# Antibody Fv mutations against ClpS

The target is the Clp protease adapter ClpS from Alphaproteobacteria: MSDIFSAADKPSTIERPKDETRPKLARPRLHKVILLNDDYTPREFVVMLLKAEFGMNEPQALGVMLTAHRRGACVVAVFPRDVAETKSARASDAARAKGYPLMFTTEPEE

The starting Fv: VH: EVQLVQSGAEVKKPGESLKISCKGSGYTFTRYAIGWVRQMPGKGLEWMGIIFIKINVIRYSPSFQGQVTISADKSITTAYLQWSSLKASDTAMYYCARSGGGGYSRARHLWGQGTLVTVSS VL: DIVMTQTPLSSPVTLGQPASISCRSSQSLADIDDDNFLSWLQQRPGQPPRLLIYEASNRYSGVPDRFSGSGAGTDFTLKISRVEAEDVGVYYCMQSRQFPITFGGGTKVEIK

Predicted starting complex, target first:
Amino acid sequence: MSDIFSAADKPSTIERPKDETRPKLARPRLHKVILLNDDYTPREFVVMLLKAEFGMNEPQALGVMLTAHRRGACVVAVFPRDVAETKSARASDAARAKGYPLMFTTEPEE
Amino acid sequence: EVQLVQSGAEVKKPGESLKISCKGSGYTFTRYAIGWVRQMPGKGLEWMGIIFIKINVIRYSPSFQGQVTISADKSITTAYLQWSSLKASDTAMYYCARSGGGGYSRARHLWGQGTLVTVSS
Amino acid sequence: DIVMTQTPLSSPVTLGQPASISCRSSQSLADIDDDNFLSWLQQRPGQPPRLLIYEASNRYSGVPDRFSGSGAGTDFTLKISRVEAEDVGVYYCMQSRQFPITFGGGTKVEIK
């Protein structure tokens, strides 16, 4: 422990005064990547993009695409915030490069 | 009550600018795309482009890329088609159209009444 | 671009008789789930187009059952089983499988 580092440590070495509250270790917050349905992007492209950008196999990609069609949106994956935002932006940009309105977004997982 | 209402007919001279409008009402405007279609006198239908309003993404037909500007104002639920410099060959009827969504995906079930643009010297 | 070829250009028809309009696409209009993104539109004289058929064979709400669509892939047909006076106008097929969206050249249906 860092504070083993300091405190538990030695009789003749100064014990630290009761220290100020040490910073709480922050846990990474996870974020969902969410595929939003649109009625214009070809379904074949959606499946292909999910496979390429998120490593899905074809049944997984098909299931996500159909769920987004039925419900308006579908969770694709969960990552730490920076990874979720990067993957969401990359996938959305790939759709834009083909002129499709397909969009991925992120939100906290709870 | 779901409808698209377009601005009135225009008579213009070559070189003038023009912005025509398509106001959507009776539905959530941002959930649907608005496309623009040209019909030259006595001719068929030509797709000009589409705006995906929620994300402000615009896609033009190659034939119209650089010739017109498509835009929208979400606050007044209105889409626009705009020319910076009209030509006589722009004389046509212009329609806006919206897709249906759901089982009507990509189908154009809702059409505006059209805006006749006449460009002559 | 997907080229849409429509025949005939004109279809004069006796009242109460059938009419048949063909639309061919230069590429398949089927998506991965076998839906065909082909629509049929009717434009009556002086009016905007209106949707008749979507996804090749589905009648839009309020369209009379004398209109039917069929076909898949690259070949599609619109049939009017018994032409009525109100059916006069120009009929267009429209593909929405991919951008740019493209239309057939139109078929004028008229009473002879």

The ClpS site spans loop residues D39 to P42 and G99 to M103, along with helical residues including R43, E44, M65, L66 and R96. VH mainly faces D39, Y40 and P101, while VL faces R43 and E44. Binder residues are labelled VH or VL, and numbering is sequential along each chain. All structures and outcomes here are predicted, with no binding measurements behind them.

## VL I to W at position 32

This mutation is predicted to impair binding. VL I32 rests against target E44 and V47, whereas the tryptophan design has no reliable pose. The indole may be too bulky here.

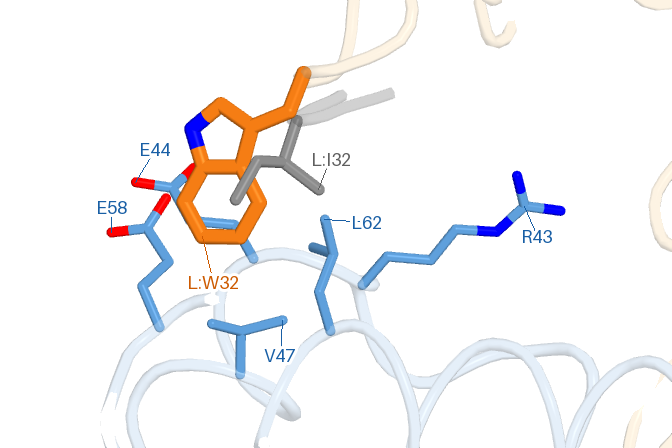
VL I to W at position 32 is overlaid on the earlier pose, with the old side chain gray, the new one orange and target residues, including E44 and V47, blue. The close-ups each come from a single predicted structure, whose polar contacts are dashed; the discussion ignores those that don't recur across predictions.

## VL F to L at position 99

Predicted affinity is lower with leucine. VL F99 lies against target Y40 and Y100, but the variant cannot be placed with confidence, so the cause is unclear.

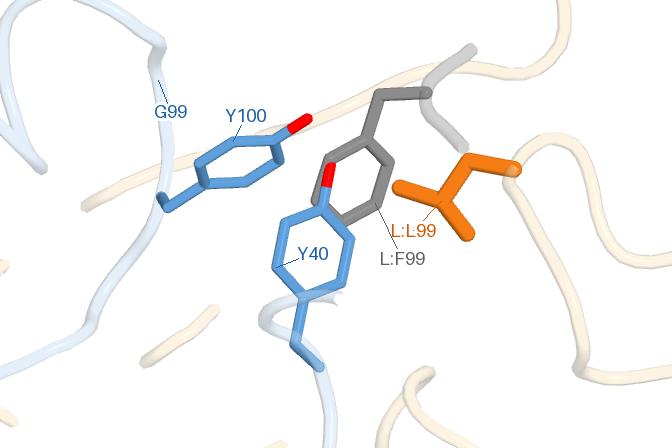
VL F to L at position 99 is shown with target Y40, G99 and Y100.

## VH S to M at position 105

Methionine is expected to hurt. VH S105 touches target D39, and no dependable pose emerges after the mutation. A long nonpolar side chain may be a poor neighbour for that aspartate.

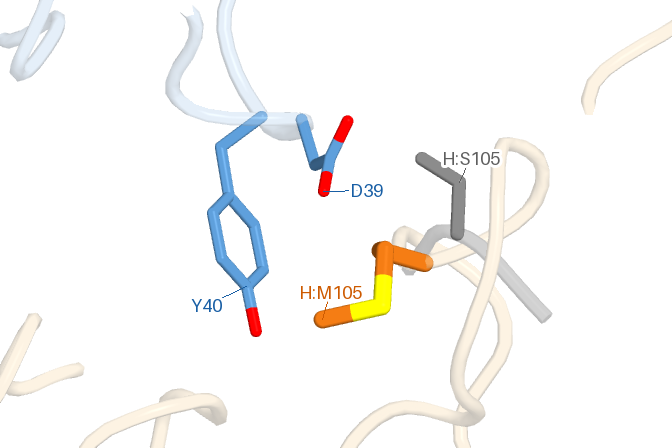
VH S to M at position 105 appears beside target D39 and Y40.

## VL D to L at position 33

Leucine is predicted to boost binding greatly, and this becomes the working design. VL D33 forms a salt bridge with target R43. Leucine gives that up but stays against R43 and also reaches M65 and L66. Covering these hydrophobic helix residues probably outweighs the lost charge pair. Contacts change elsewhere too: the VH A33 backbone gains a hydrogen bond to target Y40, while VH R106 loses one to D39.

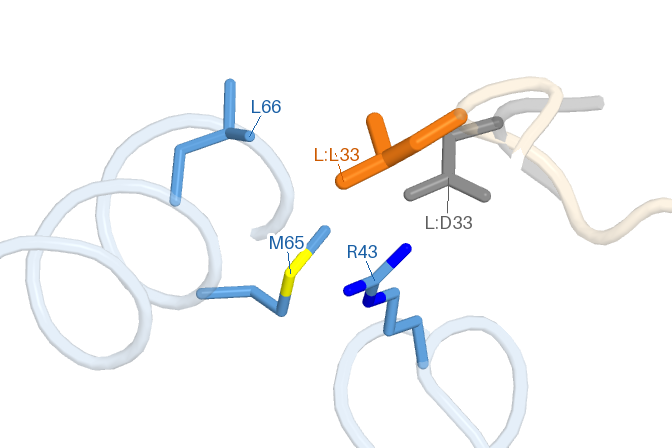
VL D to L at position 33 is shown with target R43, M65 and L66.

## VL R to N at position 97

This mutation is predicted to be severely damaging. VL R97 forms a salt bridge with target E44, while the shorter, neutral asparagine makes no lasting contact and the pose shifts. The charge pair likely helps anchor CDR-L3.

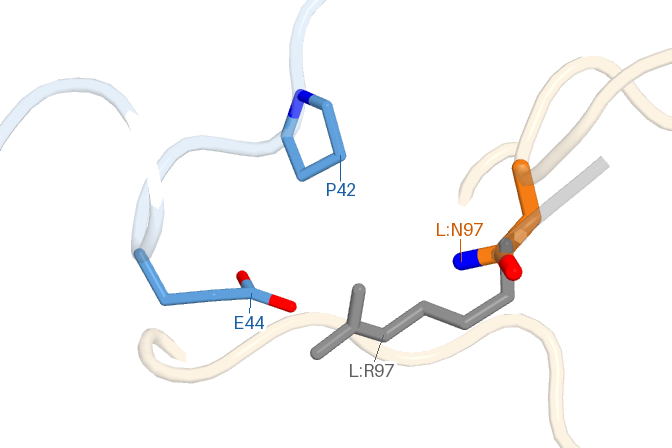
VL R to N at position 97 appears with target P42 and E44.

## VL F to M at position 99

Methionine is predicted to be tolerated, but offers no gain and is not kept. In the working design VL F99 touches target Y100, whereas methionine has no consistent partner. The ring therefore seems dispensable here. The earlier leucine mutation is in a different background, which limits the comparison.

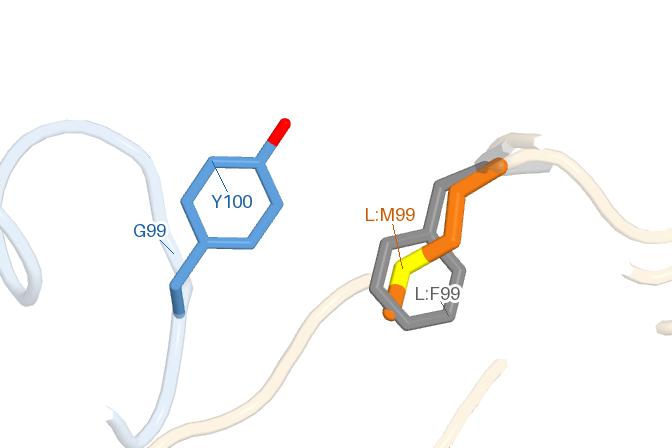
VL F to M at position 99 is shown with target G99 and Y100.

## VL D to R at position 35

Predicted affinity is far lower. The salt bridge from VL D35 to target R43 gives way to two neighbouring positive charges, which probably repel. The pose moves, and VL D31 no longer rests against R43.

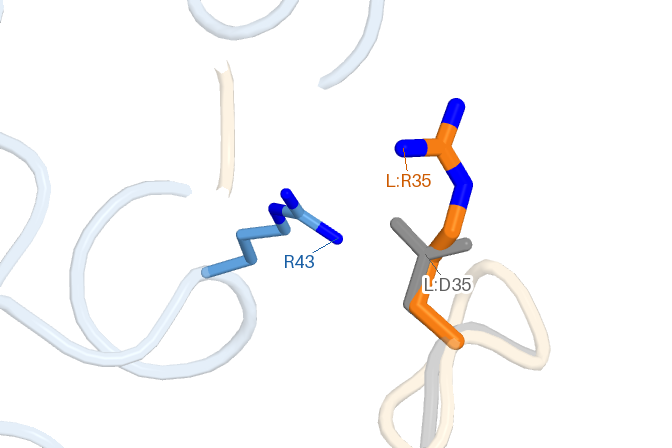
VL D to R at position 35 appears beside target R43, with the old binder overlaid on the new pose.

## VH Y to F at position 104

Predicted affinity is essentially unchanged, so tyrosine stays. VH Y104 touches target D39, while phenylalanine makes no stable contact. A new hydrogen bond from the VH G102 backbone to D39 may compensate.

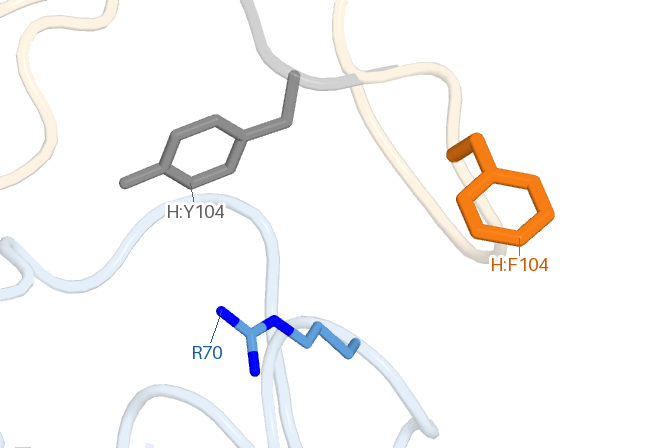
VH Y to F at position 104 appears with target R70, the old binder overlaid on the new pose.

## VH Y to N at position 32

Asparagine is predicted to be neutral and is not carried forward. Both residues only graze target Y40, suggesting that this CDR-H1 side chain contributes little.

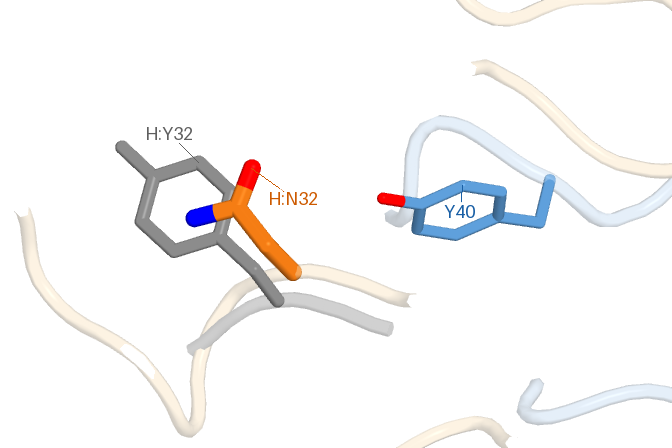
VH Y to N at position 32 is shown with target Y40.

## VH V to L at position 57

This mutation is expected to help and joins the working design. VH V57 contacts target R96 and G99, and leucine lies against G99 and Y100. Its extra carbon plausibly lets CDR-H2 fit more closely along that loop.

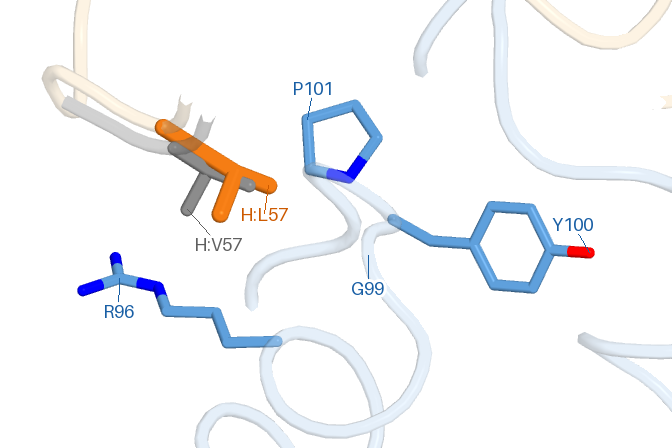
VH V to L at position 57 appears with target R96, G99, Y100 and P101.

## VL I to V at position 32

Valine is predicted to diminish binding. VL I32 now touches target R43 and E44, but valine reaches only E44. Together with the tryptophan result, this suggests a space that suits the size of isoleucine, which stays.

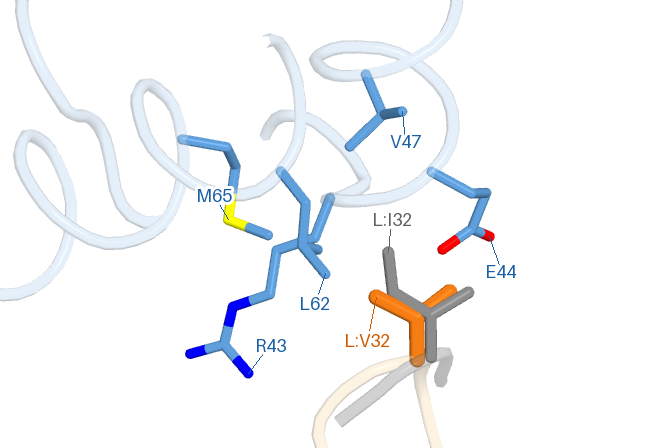
VL I to V at position 32 is shown with target residues including R43, E44 and V47.

## VH A to V at position 33

The valine design has lower predicted affinity and is set aside. VH A33 lies against target Y40 and hydrogen-bonds to it through its backbone. Valine keeps the contact but loses the bond, perhaps because its branched side chain crowds the tyrosine.

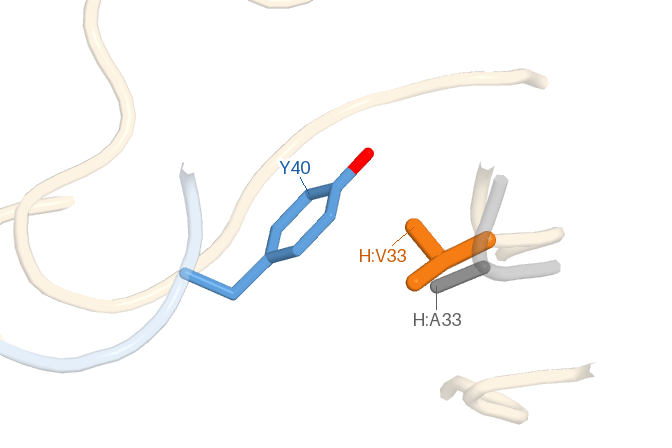
VH A to V at position 33 appears beside target Y40.

## VH R to F at position 108

Phenylalanine is predicted to improve binding and enters the working design. VH R108 has no persistent target contact, and phenylalanine only brushes Y40, so the benefit is probably indirect. VH S99 gains packing and a hydrogen bond with target Y40, and the VH G101 backbone bonds to D39, although VH A33 and Y104 lose packing contacts. CDR-H3 may settle into a more suitable shape.

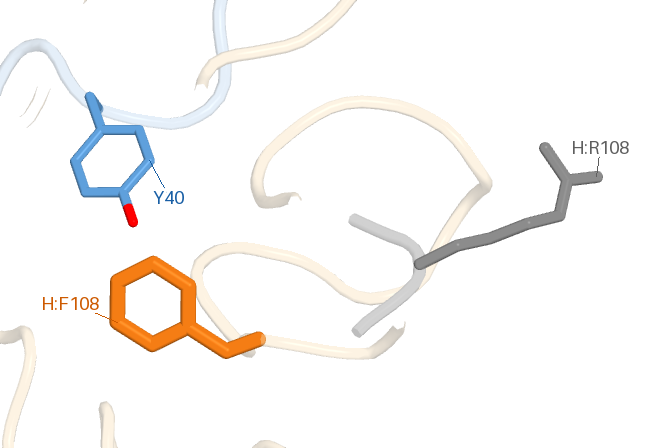
VH R to F at position 108 is shown with target Y40, the old binder overlaid on the new pose.

## VH F to Y at position 52

Tyrosine is predicted to impair binding sharply. Either ring contacts target Y40 and P101, but with tyrosine VH K54 parts from target M103, VH S99 loses its packing against Y40, and VH R106 loses a backbone hydrogen bond to Y40. The added hydroxyl may disturb a close fit, even though VH A33 regains packing with Y40.

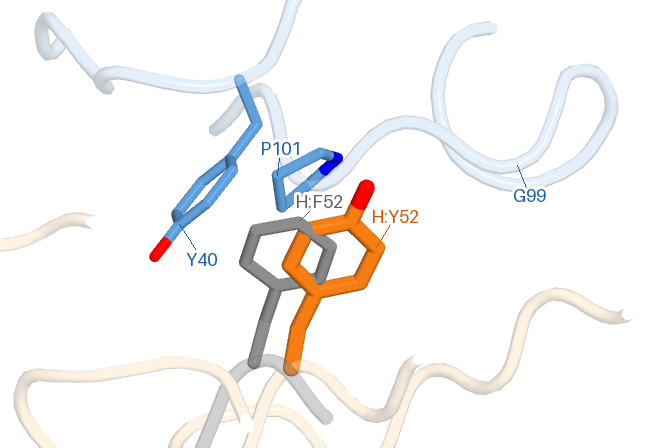
VH F to Y at position 52 appears with target Y40, G99 and P101.

## The final design

The best design carries VL D to L at position 33, VH V to L at position 57 and VH R to F at position 108. Its predicted affinity is far higher than that of the starting Fv, and its interface is modelled with confidence.

Its sequence: VH: EVQLVQSGAEVKKPGESLKISCKGSGYTFTRYAIGWVRQMPGKGLEWMGIIFIKINLIRYSPSFQGQVTISADKSITTAYLQWSSLKASDTAMYYCARSGGGGYSRAFHLWGQGTLVTVSS VL: DIVMTQTPLSSPVTLGQPASISCRSSQSLADILDDNFLSWLQQRPGQPPRLLIYEASNRYSGVPDRFSGSGAGTDFTLKISRVEAEDVGVYYCMQSRQFPITFGGGTKVEIK

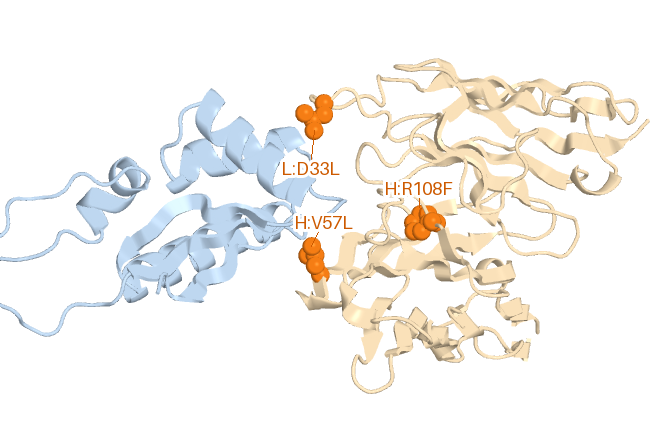
The whole final complex shows ClpS in pale blue, the Fv in pale orange and the mutated side chains as orange spheres.

## What ClpS wants from a binder

On the VL side, the predictions favor leucine at position 33 against target M65 and L66, and isoleucine at position 32 against R43 and E44. They also favor complementary charges, with VL D35 facing target R43 and VL R97 facing E44.

On the VH side, they favor phenylalanine at position 52 against target Y40 and P101, leucine at position 57 along G99 to P101, and a small alanine at position 33 beside Y40. Phenylalanine is preferred over arginine at VH position 108, where it accompanies CDR-H3 hydrogen bonds to target D39 and Y40.

The predictions argue against reversing the charge of VL D35, removing that of VL R97, or resizing VL I32 to tryptophan or valine. They also disfavor a hydroxyl on VH F52, valine in place of VH A33 and methionine in place of VH S105.